The target is a DUF1436 family protein from an unclassified Paenibacillus, possibly a single domain of it: MNFDFKDVTVYVDKSNDLFFVPHGIWTVHKVTAEVNNIVELRHPYNTEELQSVIEESFKRCYSQEVDNDFPKVTAIEKHLKIKGYKKAIKNKKVVNLHWDEEGYQVTPTTYSDKKGYVHQEGNTFFLGKELNESSLAEALLKAIRLSEN

The starting binder is an antibody Fv: VH: DVQLQESGPSLVKPSQTLSLTCSVTGDSISLEFLSWIRKFPGNRLEYMGYVSTKGSTYYNPSLKSRISITRDTSKNQYYLDLNSVTTEDTATYYCANYQLEYWGQGTLVTVSA VL: DIVLTQSPATLSVTPGNSVSLSCRASQSVVNFLHWYQQKSHESPRLLIKFASNLVSGIPSRFSGSGSGTDFTLSINSVETEDFGMYFCQQSLEDPPTFGGGTKLEIK

Structure prediction before any mutation:
């Protein structure tokens, strides 16, 4: 099963530390979901470091299958060694990074207790197919400011 | 499809508060941020600020503490208040989404004694 | 604030010919540069996002190029409905800022 897109979920804590969660194949359900192959970047960082980690995170997409205990135990819970999804995501924002044939997209989110992290679809940064220097890094920084937890 | 419409007085006296409403109709984009922009005589455009879905704001520093942007989610309405206006605030005022893709038709506000 | 300088201020063109409009930024905006058309008594219309991404519904005779500080909007084979004002806008730094515009007129 092959997908013609890639997704990375970026969790941002209150210290501005970043947790890039690539997506892999969830074979049982024939869809994609988060995998525990997380790239971490601690604040402070510059746009060059941020760009490099974004690129690494996309390289990790489809590098492993979704764990058998997902969604009961999520990748971020395992990475942080915290029991319970709500505890693991406390005070965290989420930004979605997406790639497909039309290029790169960065989407901020708004958290709500009823729906979780809802995409701000109208605030999506459509960057196109060309990656210039720090385009993804700059878009991610702007999306973090637009995101609401 | 979404539609944006500005409304409010077309004439305001110096030192008063300019108050405008942006009404949003069409598809459900009530969770999107809304921006205000103005165009001065002579074709200069100035970004004024935005309000987020949860009510957080950004204001252009050029407007200092004179500006307030608020929303009423129950009415799908957004408001601009600009205090202590002068003739330099004469402009066409627009509301738009955050990415500045969808704009209202604009409303001309003249500040004159 | 990032200053955007557009040139020329006015560009006279015979329909059917091609033109290029320039926008220069006072510092790098990477590719966070967008192009708008505004005709008399209308609101701005977004043409190009992020330097080169043509917006859905905009004719393919419009294209954008550039990165960093120097950007170009090109119109291949200008049509009569293309006359009006053109603005560039940067979205990298807050506040977003606009260029002073180029007027495209018939000649």
């Amino acid at each position: 099963m092959n997908f013609d897109f890639k997704d990375v979920t970026v969790y941002v804590d209150k210290s501005n530390d970043l947790f890039f969660v690539p997506h892999g194949i969830w074979t049982v359900h024939k869809v994609t979901a988060e995998v525990n192959n997380i790239v971490e970047l601690r604040h402070p960082y510059n746009t060059e470091e941020l760009q490099s980690v974004i690129e690494e995170s996309f390289k990790r997409c489809y590098s492993q299958e979704v764990d058998n205990d997902f969604p009961k135990v999520t990748a971020i819970e395992k990475h942080l060694k915290i029991k319970g999804y709500k505890k693991a995501i406390k005070n965290k924002k989420v930004v979605n990074l997406h790639w497909d044939e039309e290029g790169y997209q960065v989407t901020p989110t708004t958290y709500s207790d009823k729906k979780g992290y809802v995409h701000q679809e109208g605030n999506t940064f459509f960057l196109g197919k060309e990656l210039n220097e720090s385009s993804l890094a700059e878009a991610l920084l702007k999306a973090i400011r637009l995101s609401e937890n | 499809d979404v539609q944006l419409q500005e409304s409010g007085p077309s004439l305001v006296k110096p030192s008063q508060t300019l108050s405008l409403t942006c009404s949003v109709t069409g598809d459900s984009i009530s969770l999107e941020f809304l921006s205000w922009i103005r165009k001065f005589p002579g074709n200069r455009l100035e970004y004024m600020g935005y309000v987020s879905t949860k009510g957080s704001t950004y204001y252009n520093p050029s407007l200092k503490s004179r500006i307030s942007i608020t929303r009423d989610t129950s009415k799908n309405q957004y408001y601009l208040d600009l205090n202590s206006v002068t003739t330099e605030d004469t402009a066409t005022y627009y509301c738009a989404n955050y990415q500045l893709e969808y704009w209202g038709q604009g409303t001309l506000v003249t500040v004159s004694a | 604030d990032i200053v955007l300088t557009q040139s020329p201020a006015t560009l006279s063109v015979t329909p059917g010919n091609s033109v290029s409009l320039s926008c220069r930024a006072s510092q790098s905006v990477v590719n966070f540069l967008h192009w708008y058309q505004q005709k008399s008594h209308e609101s701005p219309r977004l043409l190009i996002k992020f330097a080169s991404n043509l917006v859905s519904g905009i004719p393919s005779r419009f294209s954008g190029s550039g990165s960093g500080t120097d950007f170009t909007l090109s119109i291949n084979s200008v049509e009569t409905e293309d006359f009006g004002m053109y603005f560039c806008q940067q979205s990298l730094e807050d506040p977003p800022t606009f260029g002073g515009g180029t007027k495209l007129e018939i000649k």

The site spans target strands around T110, V118 and F125, the Q120–T124 loop, a helix face from S135 to L146, and terminal E148 and N149. H: and L: mark the binder's heavy and light chains, each numbered sequentially; target residues have no prefix. All structures and binding effects here are computed, and none has been tested experimentally. Each trial modifies the parent sequence, the best design so far.

## Trial 1

L:L92 rests against E138, and its backbone hydrogen-bonds to K142. Should we expect L:L92D to boost binding?

Prediction: No, expect a steep decline, with no reliable bound pose. Aspartate probably sacrifices packing and repels E138.

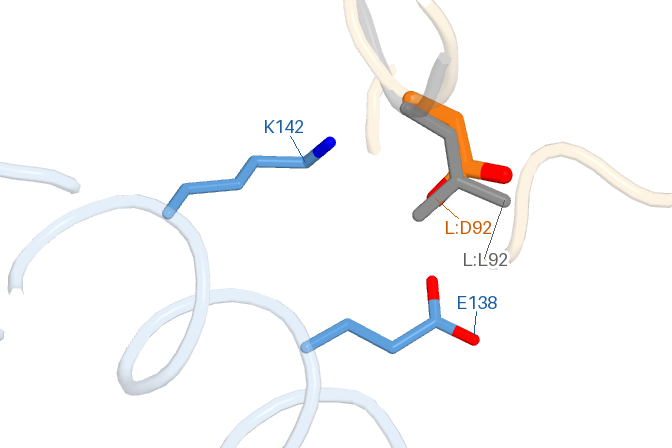
L:L92D near E138 and K142, with the old side chain gray, the new one orange and target residues blue. In every panel, a dashed line is a polar contact in that particular model; some don't hold up in repeat predictions, and the text doesn't count them.

## Trial 2

H:G55 has no steady contact, H:N97 grazes G122, and the L:S91 backbone hydrogen-bonds to K142. Are H:G55E, H:N97R and L:S91N bad news for predicted binding?

Prediction: No, good news: modeled binding rises, and all three enter the parent sequence. The new residues make little contact, but H:T53 gains a hydrogen bond to T110, the H:K54 backbone gains one to E148, and L:F32 meets F125. The benefit may be indirect, and no single mutation can claim it.

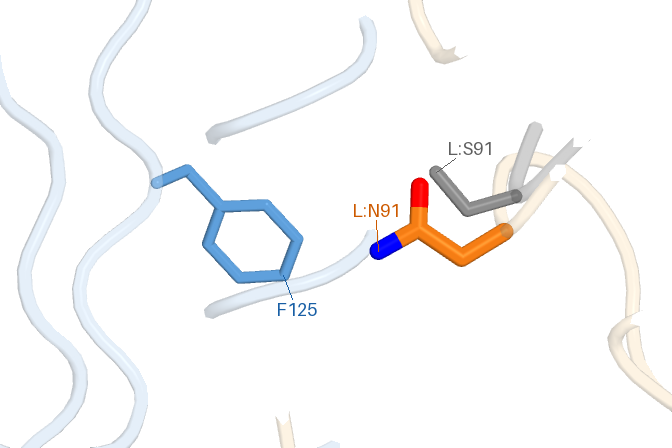
L:S91N, shown with F125.

## Trial 3

H:Y50 brushes L146, L:F32 contacts F125, E138 and A139, and L:L92 lies against E138. Is predicted binding impaired by H:Y50F, L:F32Y and L:L92R?

Prediction: Yes, severely, and no convincing complex emerges. Added polarity may disturb packing against the helix, though the mutations' effects cannot be separated.

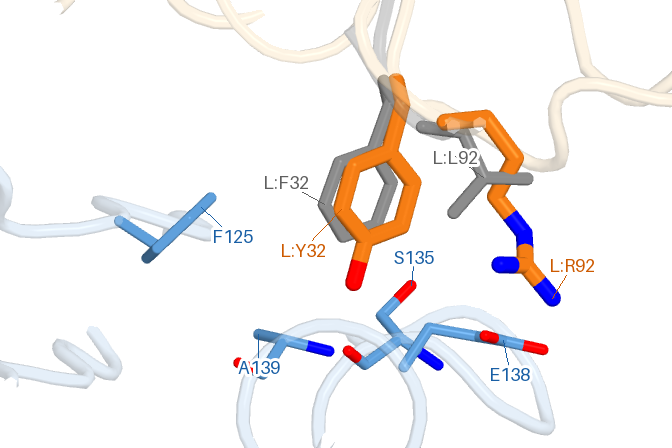
L:F32Y and L:L92R overlaid on the parent's pose, with F125, S135, E138 and A139.

## Trial 4

H:F33 packs against Q120, N123, L146 and E148; H:Y50 skims L146, and L:N31 skims L127 and S135. Should we expect H:F33Y, H:Y50S and L:N31L to boost binding?

Prediction: No, expect a large decline, without a dependable pose. The space around H:F33 may not accommodate a hydroxyl, but either other mutation could be responsible.

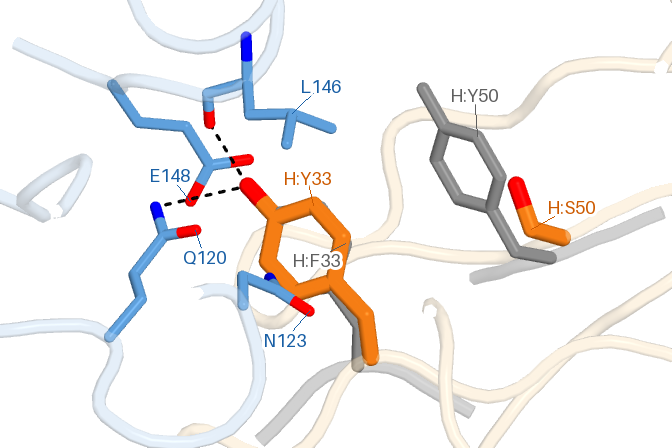
H:F33Y and H:Y50S, with Q120, N123, L146 and E148.

## Trial 5

H:F33 contacts Q120, N123, L146 and E148, H:S52 hydrogen-bonds to E148, and L:F50 covers F125, F126 and L127. Are H:F33T, H:S52Y and L:F50I bad news for predicted binding?

Prediction: Yes, modeled binding suffers greatly, and the pose becomes uncertain. Lost aromatic packing and crowding near E148 are both plausible causes.

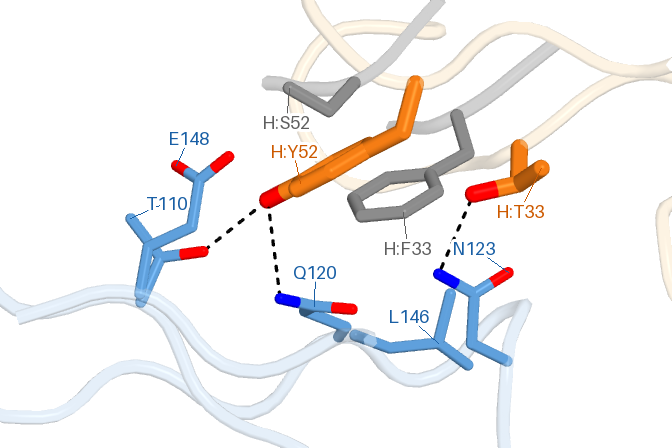
H:F33T and H:S52Y, with T110, Q120, N123, L146 and E148.

## Trial 6

H:L31 sits against V118. Is predicted binding impaired by H:L31D?

Prediction: Not at all; it is enhanced in the model, and the mutation is kept. Aspartate forms a salt bridge with K115, a likely source of the gain. Elsewhere, L:N31 gains a hydrogen bond to the F126 backbone, and H:Q99 switches from the backbone of N123 to that of G122.

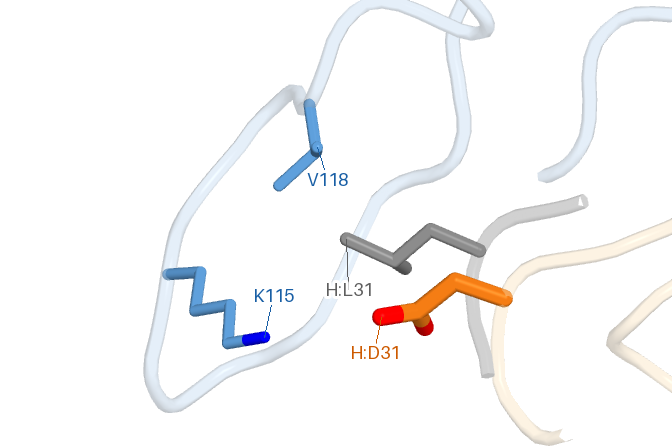
H:L31D, with K115 and V118.

## Trial 7

H:Y98 contacts N123 and L146, L:F32 contacts F125, L127 and A139, and L:E93 lies near the similarly charged E138. Should we expect H:Y98S, L:F32M and L:E93D to boost binding?

Prediction: No, expect little change, so the parent sequence stays. Serine only grazes G122, methionine retains F125 and A139, and aspartate makes no steady contact. H:F33 and H:Y50 now pack against L146, which, along with less repulsion, may offset the missing rings.

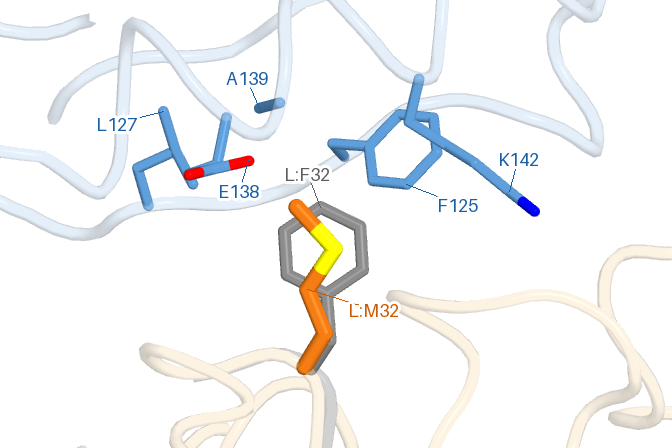
L:F32M, with F125, L127, E138, A139 and K142.

## Trial 8

H:Y58 makes no consistent target contact. Is H:Y58D bad news for predicted binding?

Prediction: Yes, computed binding suffers despite a new salt bridge to R145. L:V30 loses S135 and E138 while H:F33 gains N123 and L146; these mixed changes do not clearly explain the decline.

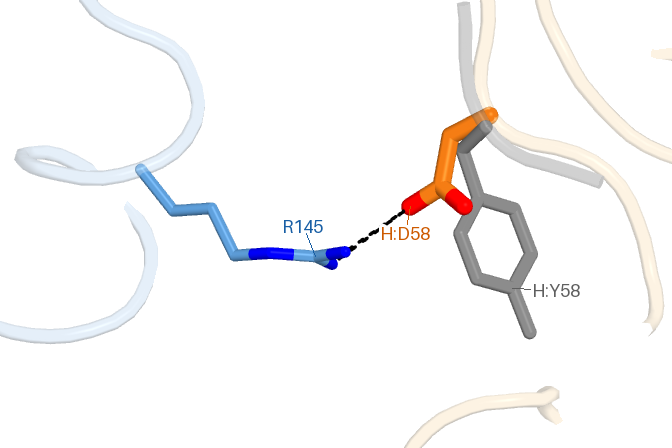
H:Y58D, shown with R145.

## Trial 9

H:D31 pairs with K115, H:R97 lacks a steady contact, and the L:N91 backbone hydrogen-bonds to K142. Is predicted binding impaired by the reversions H:D31L, H:R97N and L:N91S?

Prediction: Yes, it is impaired in the model. Leucine finds no stable partner, asparagine brushes G122, and serine preserves the K142 bond. Losing the K115 salt bridge may contribute.

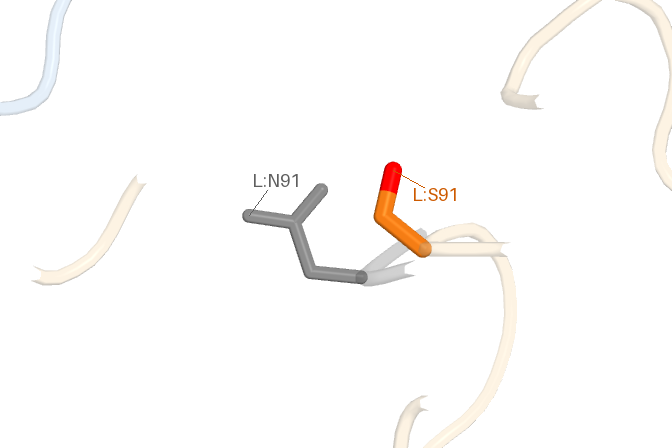
Close-up of L:N91S.

## Trial 10

H:D31 pairs with K115, while H:Y50 lightly touches L146 and H:S56 grazes E148. Should we expect H:D31N, H:Y50F and H:S56T to boost binding?

Prediction: No, expect a sharp decline. Neutral asparagine loses the salt bridge, while the other two keep their glancing contacts. The missing charge may matter, as may the H:Y50 hydroxyl, also removed in trial 3.

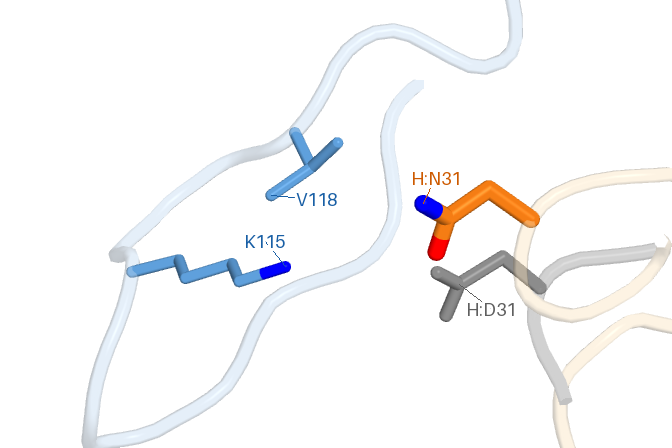
H:D31N, with K115 and V118.

## Trial 11

H:K54 lies along T110 and E148, hydrogen-bonds to the Y111 and N149 backbones, and bonds to E148 through its own backbone. H:Y98 contacts N123 and L146, and the L:N91 backbone bonds to K142. Are H:K54P, H:Y98K and L:N91Q bad news for predicted binding?

Prediction: Yes, modeled binding suffers badly, leaving no trustworthy pose. Proline lacks both lysine's reach and a backbone NH, making it a plausible but unproven cause.

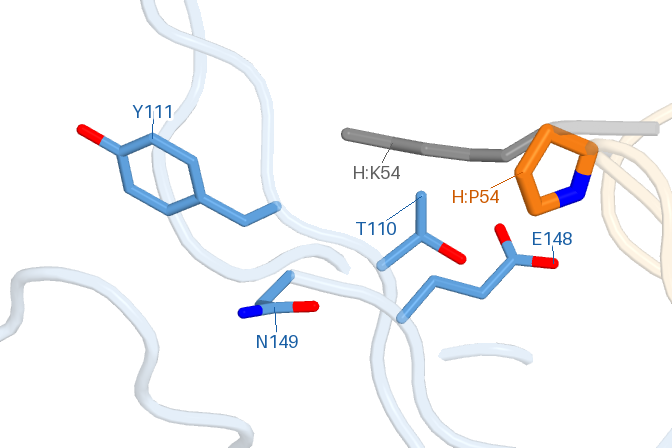
H:K54P, with T110, Y111, E148 and N149.

## Trial 12

H:S52 hydrogen-bonds to E148, and H:K54 engages T110, Y111, E148 and N149. H:Q99 contacts N123 and bonds to the G122 and T124 backbones. Is predicted binding impaired by H:S52G, H:K54R and H:Q99N?

Prediction: Yes, heavily. Glycine merely skims E148, arginine keeps lysine's contacts except N149, and the shorter asparagine reaches only G122. These hydrogen bonds probably depend on precise side-chain length.

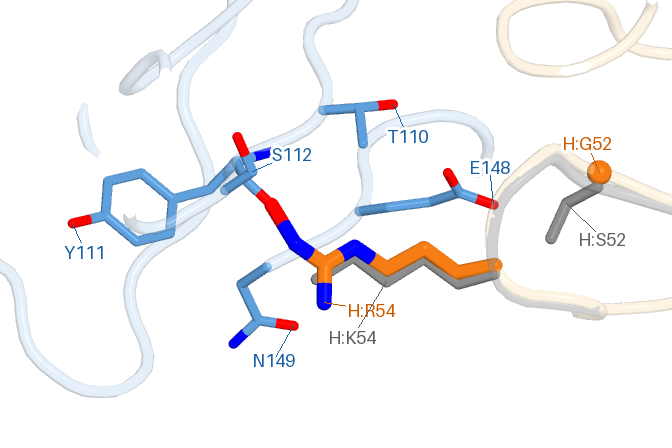
H:K54R and H:S52G, with T110, Y111, S112, E148 and N149.

## Trial 13

H:D31 pairs with K115, whereas H:E32 and H:Y58 have no steady target partners. Should we expect H:D31L, H:E32M and H:Y58D to boost binding?

Prediction: Yes, a boost is likely, and all three join the parent sequence. Leucine packs against V118 and forms a backbone-to-backbone hydrogen bond with E121. Methionine rests on E121, aspartate just brushes R145, and H:F33 gains N123 and L146. Removing negative charges near E121 may let the loop settle closer. H:Y58D was unfavorable alone, so context appears important, but H:E32M is never tested separately.

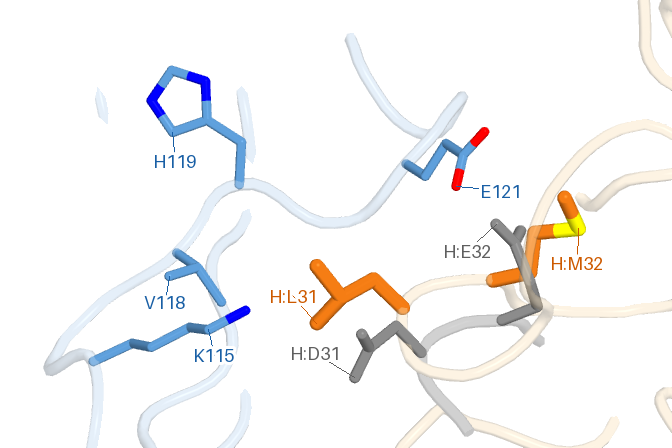
H:D31L and H:E32M, with K115, V118, H119 and E121.

## Trial 14

H:F33 nestles among Q120, N123 and L146. Is H:F33W bad news for predicted binding?

Prediction: Yes, computed binding suffers greatly. Tryptophan keeps those contacts and adds E148, but hydrogen bonds from H:L31 to E121 and from L:N53 to L127 disappear. The larger ring may push the binder out of alignment.

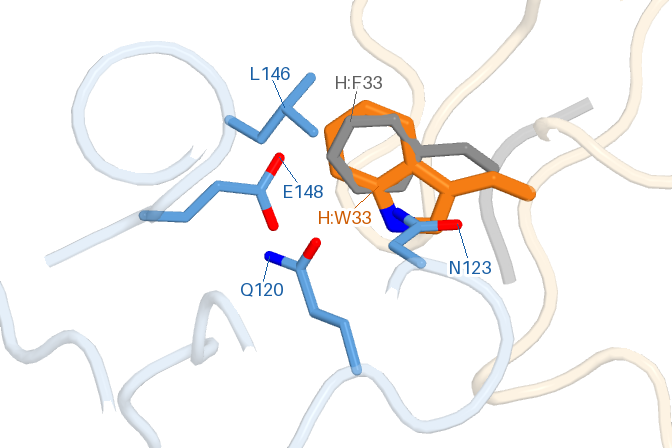
H:F33W, with Q120, N123, L146 and E148.

## Trial 15

L:D94 forms salt bridges with K142 and R145. Is predicted binding impaired by L:D94F?

Prediction: Yes, it is impaired in the model. Phenylalanine makes no lasting contact, suggesting that this basic patch on the helix prefers an acidic partner.

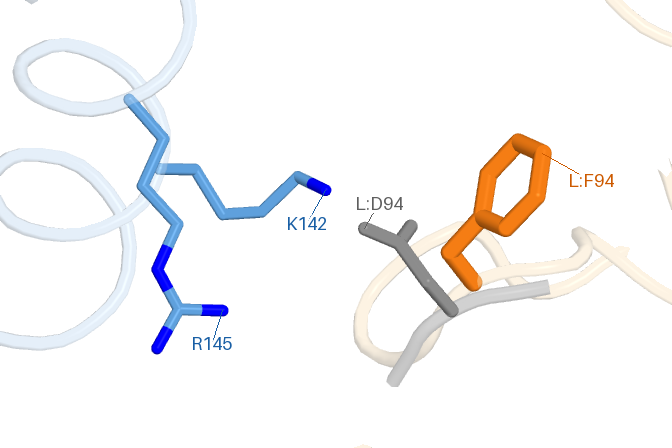
L:D94F, with K142 and R145.

## Trial 16

H:K54 packs along T110 and E148, and its hydrogen bonds include those to the Y111 and N149 backbones. Should we expect H:K54Y to boost binding?

Prediction: No, expect a decline. Tyrosine retains most contacts but trades the N149 hydrogen bond for packing. Lysine's flexible, positive tip probably suits the target's acidic end better.

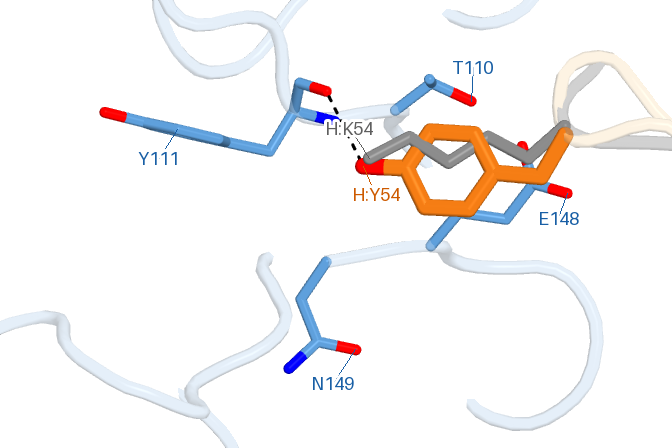
H:K54Y, with T110, Y111, E148 and N149.

## Trial 17

H:Y50 grazes L146, H:Y98 contacts N123 and L146, and L:V30 rests on S135. Are H:Y50H, H:Y98I and L:V30F bad news for predicted binding?

Prediction: Yes, modeled binding suffers severely. Phenylalanine adds contact with E138, but histidine and isoleucine both miss L146, and H:L31 loses V118 and E121. The interface may have shifted, though the responsible mutation is unclear.

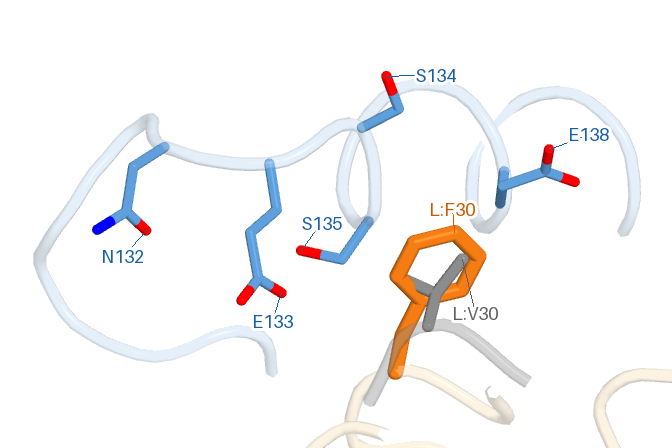
L:V30F, with N132, E133, S134, S135 and E138.

## What the target favors

The best design comes from trial 13 and is predicted to bind far better than the start. It carries H:E32M, H:G55E, H:Y58D, H:N97R and L:S91N: VH: DVQLQESGPSLVKPSQTLSLTCSVTGDSISLMFLSWIRKFPGNRLEYMGYVSTKESTDYNPSLKSRISITRDTSKNQYYLDLNSVTTEDTATYYCARYQLEYWGQGTLVTVSA VL: DIVLTQSPATLSVTPGNSVSLSCRASQSVVNFLHWYQQKSHESPRLLIKFASNLVSGIPSRFSGSGSGTDFTLSINSVETEDFGMYFCQQNLEDPPTFGGGTKLEIK

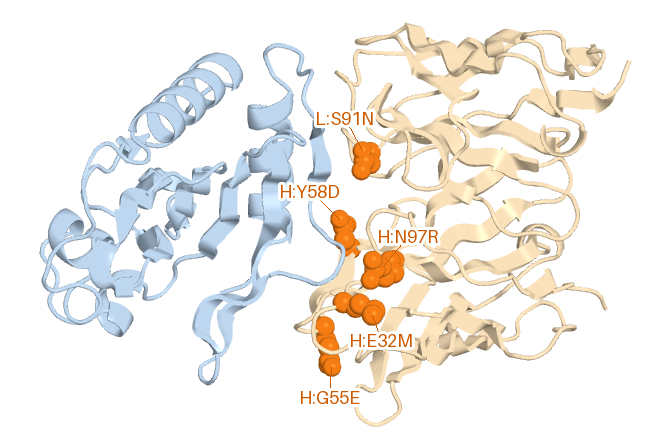
The final complex, with the target pale blue, the binder pale orange and side chains that differ from the start as orange spheres.

On the heavy chain, the predictions favor phenylalanine at H:33 against Q120, N123 and L146, and lysine at H:54 between Y111 and N149. Small hydroxyl residues at H:52 and H:53 bond to E148, while glutamine at H:99 reaches the N123 and T124 backbones. Near E121, the favored combination is hydrophobic H:L31 and H:M32 with a salt bridge from H:R97. Aspartate at H:31 also helps when H:32 is still glutamate.

On the light chain, the predictions favor hydrophobic packing from L:F50 on F125–L127 and from L:F32 between F125 and the helix, leucine at L:92 beside E138, and an acid at L:94 facing K142 and R145.

They disfavor tryptophan at H:33, tyrosine at H:54, aspartate at L:92 and phenylalanine at L:94. Every combination that replaces H:Y50 also fares much worse, although that position is never tested alone. An added contact, even a salt bridge, does not by itself ensure better predicted binding.